# A minibinder against a plant response regulatory domain

The target, a response regulatory domain-containing protein from flowering plants (Mesangiospermae): MGSGGFSSGSSSMASLMENGDHVPHVLAVDDNIIDRKLIEKLLQKSSCKVTTAENGPRALEFLGLGDHDRLNSLEGNISKVNLIITDYCMPGMTGYDLLKKIKESSVMKEVPVVIMSSENVPTRINKCLEEGAQMFMLKPLKQSDIKRLRCHLVNSRG

The starting design, a 64-residue minibinder: PPNLSKKEYKEEMRAKTEHMIYRLLSRIEFIELLIAEGKDKDMDEFKAEYKMYKKQLKEQQGLL

Computed backbone of the complex, before any changes:
């Protein structure tokens, strides 16, 4: 990382990225602009490519699972999303509703889905895990939480 | 309904309020960082959210 070591020393940074020639791509869904900016910054700091969505329907459109996409499944980033992280409490379509729609898709069901929430509500946690969520995280997220997410990305690419 | 004593109920409500205060403080701290970074196209939204959370924080603190 230092400039002297960096004269060909990008190998320090390269070794951190050797397992991922491909930068992991995360779709982050949250209707709150502040929380959306926070998760975006945390993920970028952990060398992830980030796409954000303001709500469930927008997330589904990005994934090629929207209503109008039944005739067009060639949406740009559909095949390259490696993880979806979504807030639970969103107007209209909750993170649980979004999770269900993702897991109903034969194409997208293999993508890990992580639920975030501002509240630790055991019944919500249990329902999400039973529906196939990879994990549940309590907001506000910290960098250590992102490191845990990243470990699952490496394992799930297997 | 849970058969909580009056003392247990008060302790539960206080804990919920303290957790909400923690969440609000965390959001406020991050918004202050976003505002300090400067010219973001969403700056007006950050400032509006900041005012809203500061108000909510005052309300929650008043419950203690």
């Amino acid at each position: 990382m230092g400039s002297g070591g960096f004269s060909s020393g990008s190998s320090s940074m390269a070794s951190l990225m050797e397992n991922g020639d491909h930068v992991p791509h995360v779709l982050a869904v949250d209707d709150n602009i502040i929380d959306r900016k926070l998760i975006e910054k945390l993920l970028q700091k952990s060398s992830c490519k980030v796409t954000t969505a303001e709500n469930g329907p927008r997330a589904l459109e990005f994934l090629g699972l929207g209503d109008h996409d039944r005739l067009n499944s060639l949406e740009g980033n559909i095949s390259k999303v490696n993880l979806i992280i979504t807030d639970y409490c969103m107007p209209g379509m909750t993170g649980y509703d979004l999770l269900k729609k993702i897991k109903e898709s034969s194409v997208m069901k293999e993508v890990p889905v992580v639920i975030m929430s501002s509240e630790n509500v055991p019944t919500r946690i249990n329902k999400c895990l039973e529906e196939g969520a990879q994990m549940f995280m309590l907001k506000p997220l910290k960098q250590s939480d992102i490191k845990r997410l990243r470990c699952h990305l490496v394992n799930s690419r297997g | 309904p849970p058969n909580l004593s009056k003392k247990e109920y008060k302790e539960e409500m206080r804990a919920k309020t303290e957790h909400m205060i923690y969440r609000l403080l965390s959001r406020i701290e991050f918004i202050e960082l976003l505002i300090a970074e400067g010219k973001d196209k969403d700056m007006d939204e950050f400032k509006a959210e900041y005012k809203m959370y500061k108000k909510q924080l005052k309300e929650q603190q008043g419950l203690l």

The site on the target had two parts. One was a helix bearing hydrophobic Ile33, Ile34 and Leu38 among charged Asp35, Lys37 and Lys41, with Asn32 just before it. The other comprised Leu138 on a strand and the loop residues Ser118, Lys139, Pro140 and Lys142. The binder met this surface with two helices and their connecting loop.

Every structure and effect on binding reported here came from computation, not experiment. Each design was made from, and compared with, the best one so far, called the template.

## Around the target's helical lysines

Introducing F30Y gave looser predicted binding. In the binder's first helix, Phe30 had rested against target Lys37, Leu38 and Lys41, where a leucine and the hydrocarbon stems of two lysines offered a nonpolar bed. The tyrosine variant could not be placed reliably, so it is only an inference that its hydroxyl suited this bed poorly.

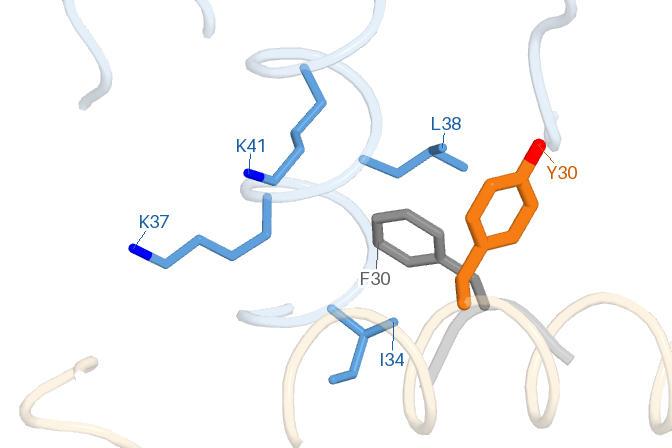
F30Y, with the old side chain in gray, the new one in orange, and target Ile34, Lys37, Leu38 and Lys41 in blue. Throughout, dashed lines are the polar contacts of just the one model drawn; the text counts only contacts that most of the models share.

The E37Y design had lower predicted affinity than the template. Binder Glu37, late in the first helix, had formed a salt bridge with target Lys41. Tyrosine removed the charge, but its position was uncertain, and the contacts did not establish why the design suffered.

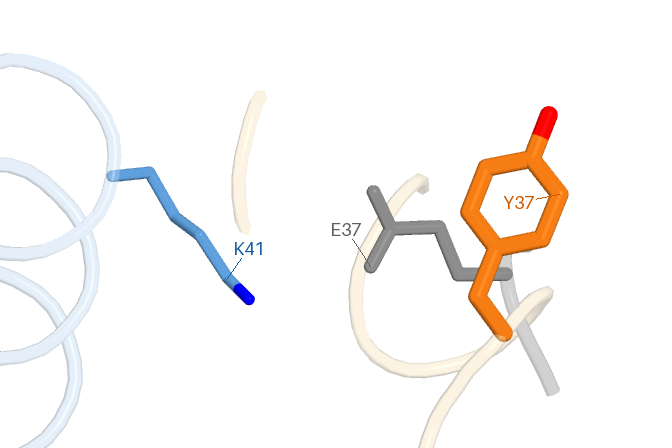
E37Y beside target Lys41.

Assessed against the target, L34Q showed a loss in computed affinity. Leu34, in the binder's first helix, had only grazed target Ile34, Lys37 and Lys41, and the glutamine variant gave no dependable arrangement. Such light contact did little to explain the loss.

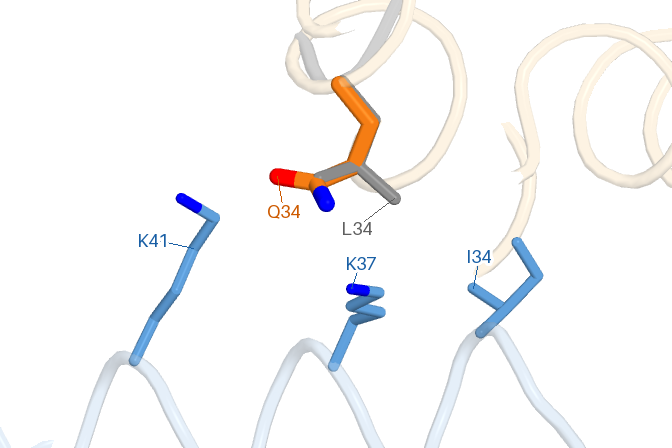
The L34Q variant laid onto the earlier design's pose, with target Ile34, Lys37 and Lys41.

For the E37A design, predicted affinity held steady. Alanine gave up the salt bridge to target Lys41 and made no lasting contact in its place. The ion pair therefore appeared dispensable, and its removal was unlikely to account for the tyrosine result. The template kept Glu37.

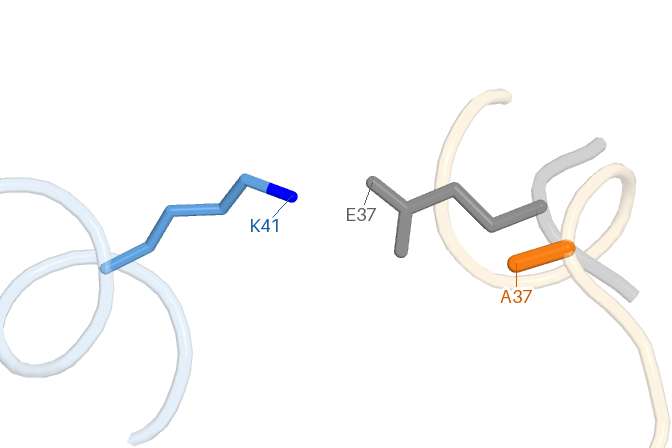
E37A beside target Lys41.

Benchmarked against the template, Q60Y ranked about equally for predicted binding. Position 60 lay far along the binder's second helix, where neither glutamine nor tyrosine engaged the target consistently. The substitution was not retained.

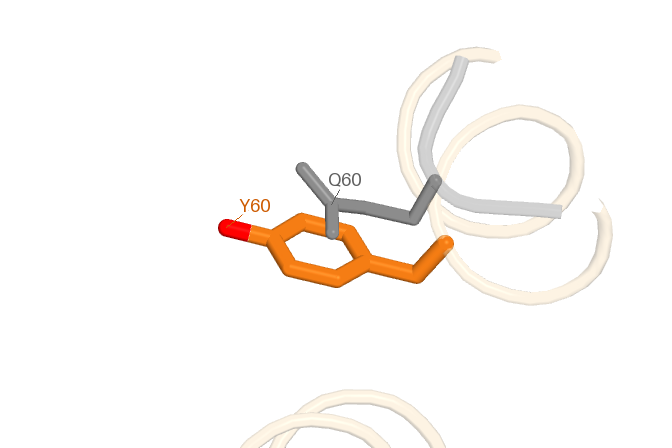
Q60Y, with no target residue close enough to be drawn.

When the binder was modified by F30L, its predicted affinity fell sharply. Leucine preserved the hydrophobic character of the ring that had covered target Lys37, Leu38 and Lys41, but yielded no trustworthy pose. Together with F30Y, this suggested that the patch favored a broad, flat and wholly nonpolar side chain.

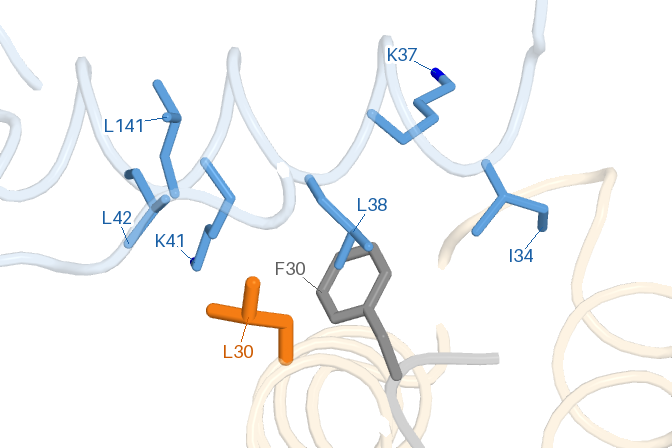
F30L among target Ile34, Lys37, Leu38, Lys41, Leu42 and Leu141.

Introducing L34F loosened the modelled binding. Leucine had brushed target Ile34, Lys37 and Lys41, whereas the phenylalanine could not be located with confidence. Since polar and aromatic replacements had both fared worse, leucine's shape may have mattered, perhaps in supporting the binder's own fold. The starting design remained the template.

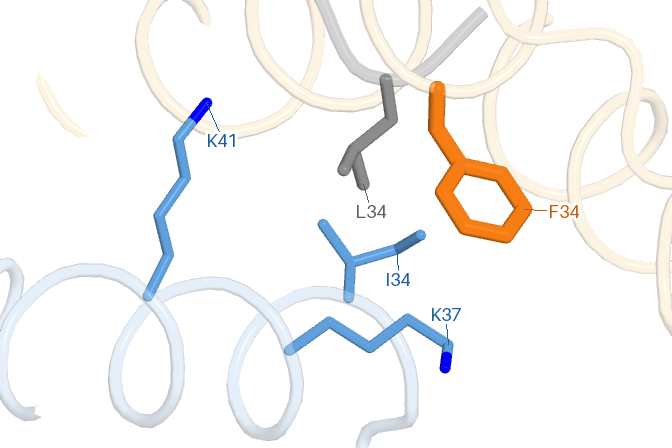
L34F near target Ile34, Lys37 and Lys41.

## Around the target's paired isoleucines

The E49N design had far higher predicted affinity than the template. In the binder's second helix, Glu49 had lain against target Ile33 and Ile34, while the shorter, neutral asparagine touched only Ile34. A carboxylate is costly to withdraw from water, so removing one from this hydrophobic surface plausibly outweighed the lost contact. This design became the template.

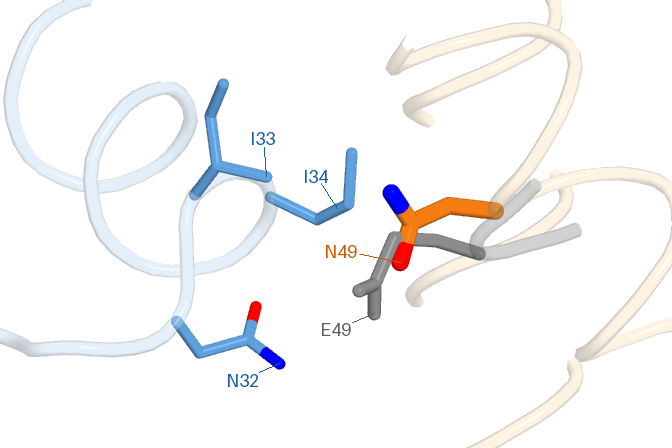
E49N beside target Asn32, Ile33 and Ile34.

Assessed against the target, F46V showed a gain in computed affinity. Phe46, also in the binder's second helix, had reached target Ile33, Ile34 and Lys37, and valine kept only the lysine contact. Meanwhile, binder Asp40 and Asp42 gained packing against that lysine, suggesting that the smaller side chain let the loop settle around it. F46V was carried forward with E49N.

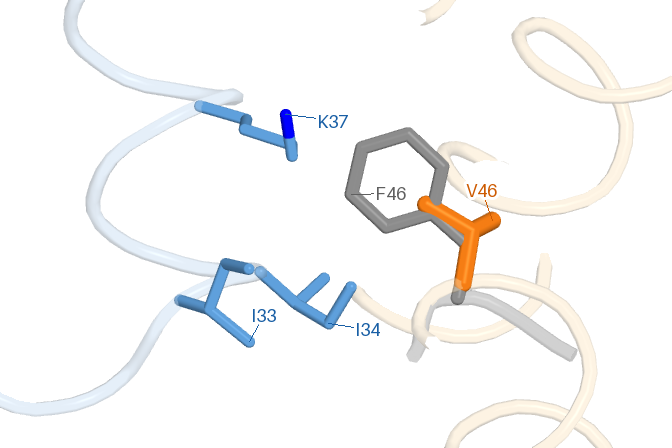
F46V beside target Ile33, Ile34 and Lys37.

For the R27P design, predicted affinity declined steeply. Arg27, in the binder's first helix, had leaned on target Ile34 and formed a salt bridge with target Asp35. Proline scarcely reached Ile34, and binder Tyr22 also lost its contact with target Pro140. Because proline lacks the backbone hydrogen-bond donor that a helix needs, distortion may have compounded the missing ion pair. Arginine stayed.

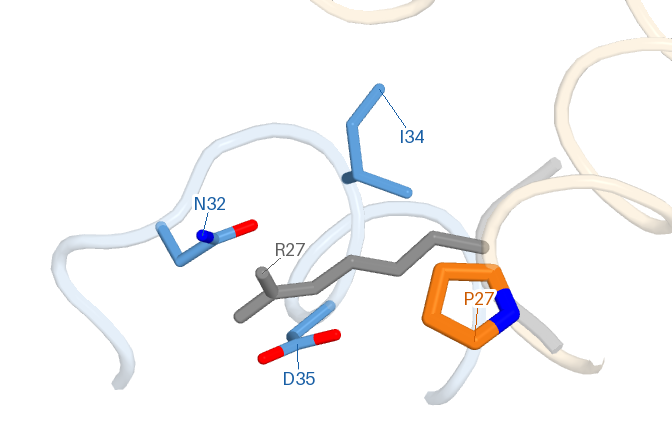
R27P near target Asn32, Ile34 and Asp35.

Compared with the template, D42Q ranked about level for modelled binding. In the binder's loop, Asp42 had touched target Lys37 and paired with its charge. Glutamine kept the packing, replaced the salt bridge with a hydrogen bond and reached target Ile33. The exchange seemed an even one and was not adopted.

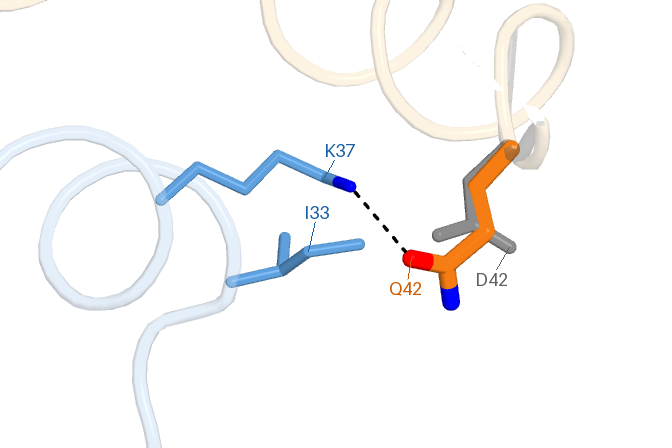
D42Q with target Ile33 and Lys37, the old binder laid onto the new pose.

With the binder modified by E45V, its expected affinity held steady. Glutamate and valine at this second-helix position both lay against target Ile33. A hydrophobic partner for the isoleucine brought no evident benefit, perhaps because glutamate could already contact it while leaving its charge in water. Glu45 remained.

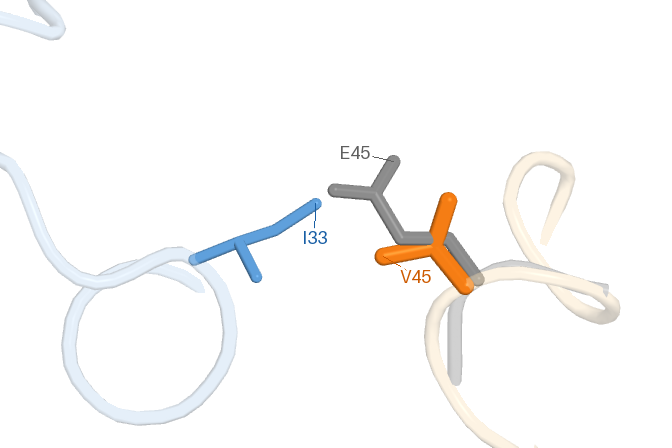
E45V beside target Ile33.

## The target's loops and the neighboring helix

Introducing R23L gave tighter predicted binding. Arg23, in the binder's first helix, had touched target Ser118 and hydrogen-bonded to it. Leucine surrendered that bond but nestled against target Ser118, Lys139 and Pro140, while binder Val46 lost contact with target Lys37. Broader nonpolar packing, and possibly the removal of a positive charge near Lys139, may have repaid those losses. R23L joined the template.

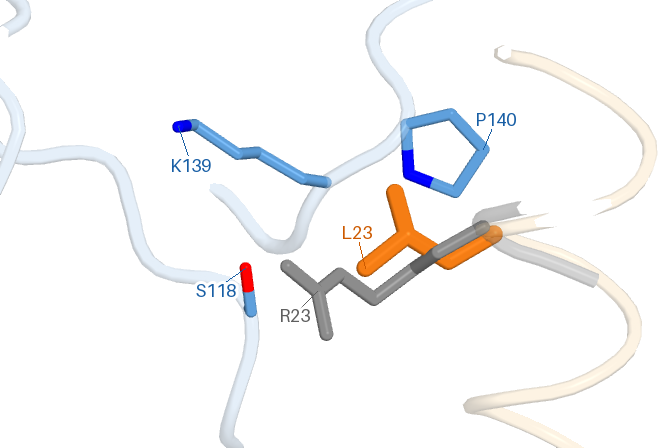
R23L beside target Ser118, Lys139 and Pro140.

The E45F design was similar to the template in predicted affinity. Where binder Glu45 had rested on target Ile33, the larger ring only skimmed it. As with valine, the result suggested a position that contributed little, and the substitution was set aside.

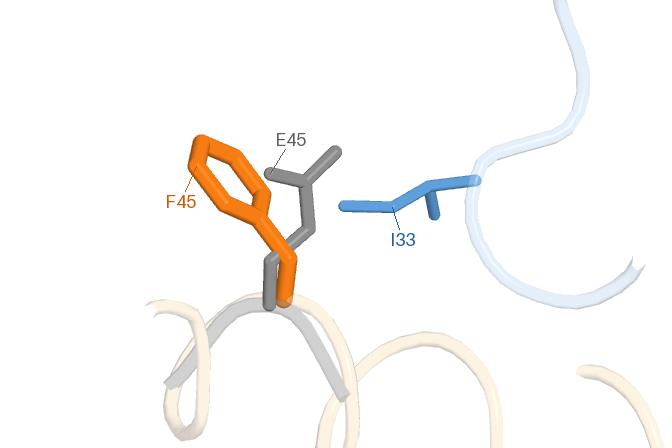
E45F beside target Ile33.

Assessed against the target, L23M showed essentially no change in computed affinity. Methionine met target Ser118, Lys139 and Pro140 just as leucine had, consistent with a patch that accepted either aliphatic shape. The template kept leucine.

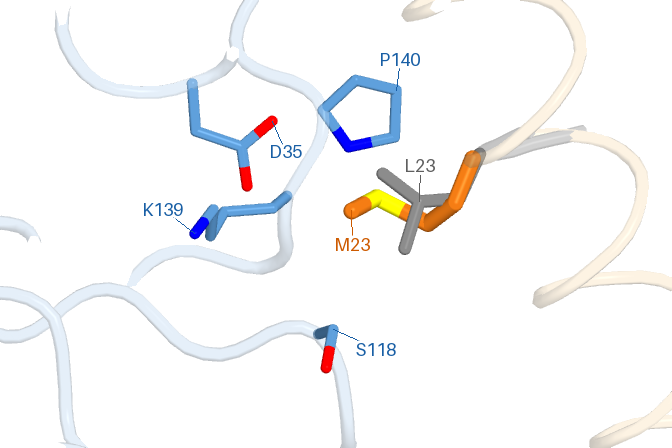
L23M near target Asp35, Ser118, Lys139 and Pro140.

For the I31M design, predicted affinity stayed about the same. Both side chains reached from the binder's first helix to target Ile34, and binder Val46 regained contact with target Lys37. One hydrophobic residue apparently served as well as the other, and Ile31 was retained.

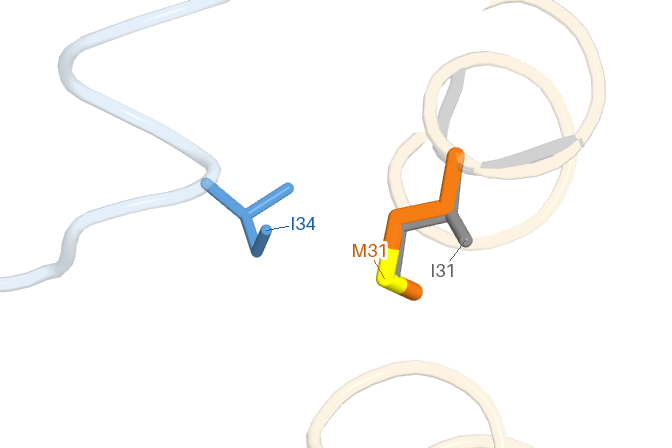
I31M beside target Ile34.

## The charged rim

Benchmarked against the template, Y22E ranked about equally for predicted binding. Tyr22, in the binder's first helix, had lain on target Pro140. Glutamate preserved that contact and added a salt bridge to target Lys142, while binder His19 gained a hydrogen bond to the backbone of target Ser118. Competition from water may have left these new bonds with little net value, and the template was unchanged.

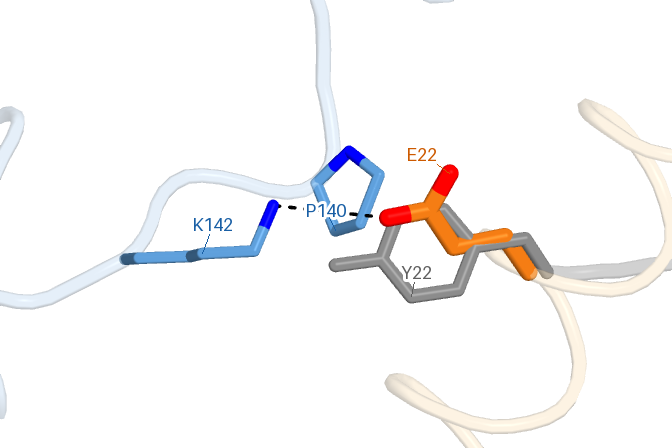
Y22E beside target Pro140 and Lys142.

When the binder was modified by E37W, its modelled affinity held steady. Tryptophan lost the salt bridge to target Lys41 and found no stable partner, although binder Val46 again touched target Lys37. The result echoed E37A and made bulk alone a doubtful explanation for E37Y, which had been tested on an earlier template. Glutamate was kept.

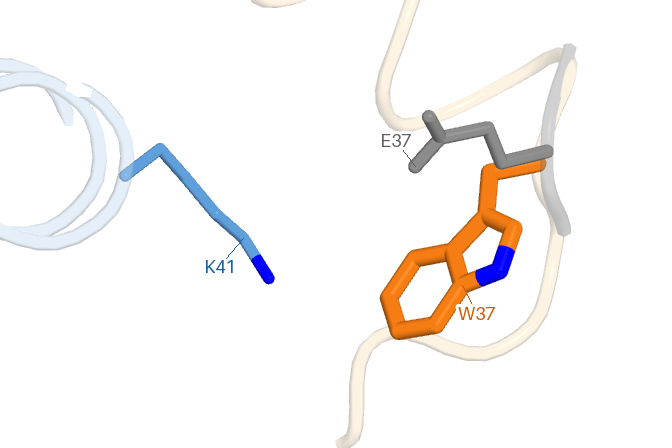
E37W beside target Lys41.

Introducing D40Q left predicted binding much as it was. In the binder's loop, glutamine still lay against target Lys37 but offered a hydrogen bond in place of aspartate's salt bridge. Binder Val46 recovered its contact with that lysine, while binder Asp42 lost its packing against target Ile33 and Lys37. These shifts appeared to balance, and the substitution was not taken up.

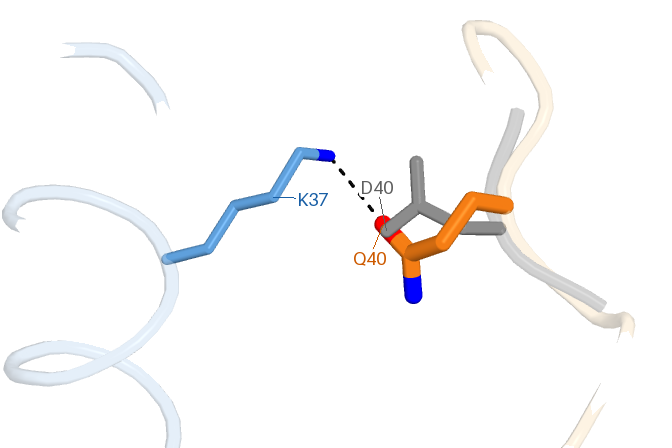
D40Q beside target Lys37.

## The interface as a whole

The best design combined E49N, F46V and R23L. It ranked far above the start for predicted binding, and its interface was modelled with confidence.

Its sequence: PPNLSKKEYKEEMRAKTEHMIYLLLSRIEFIELLIAEGKDKDMDEVKANYKMYKKQLKEQQGLL

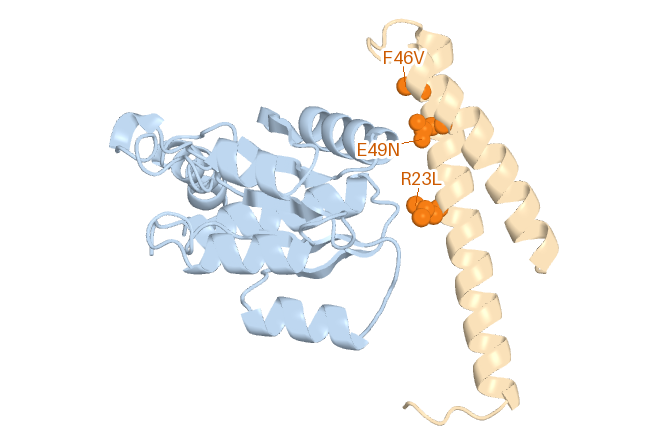
The whole final complex, with the target in pale blue, the binder in pale orange and the side chains that differ from the start as orange spheres.

The predictions favored a binder whose first helix spanned both parts of the site. Binder position 30 preferred phenylalanine over target Lys37, Leu38 and Lys41, with leucine one turn along at binder position 34. Position 23 preferred leucine or methionine to arginine against target Ser118, Lys139 and Pro140, and position 31 accepted isoleucine or methionine against target Ile34. Binder Arg27 paired with target Asp35, although the lone comparison with proline could not separate that pairing from helix integrity. On the second helix, the predictions favored smaller side chains facing the target's helix: neutral asparagine at 49 and valine at 46.

Binder positions 40 and 42 could each meet target Lys37 with either an acid or an amide, and positions 22, 45 and 60 tolerated the replacements tried. Binder His19, Ser26 and Tyr53 also contacted the target but were never varied. The choices to avoid, by these predictions, were proline at binder position 27, tyrosine or leucine at 30, glutamine or phenylalanine at 34, tyrosine at 37 and glutamate at 49. Adding or removing a salt bridge at the rim usually made little difference to computed binding, which responded more to side-chain size and polarity at the target's nonpolar patches.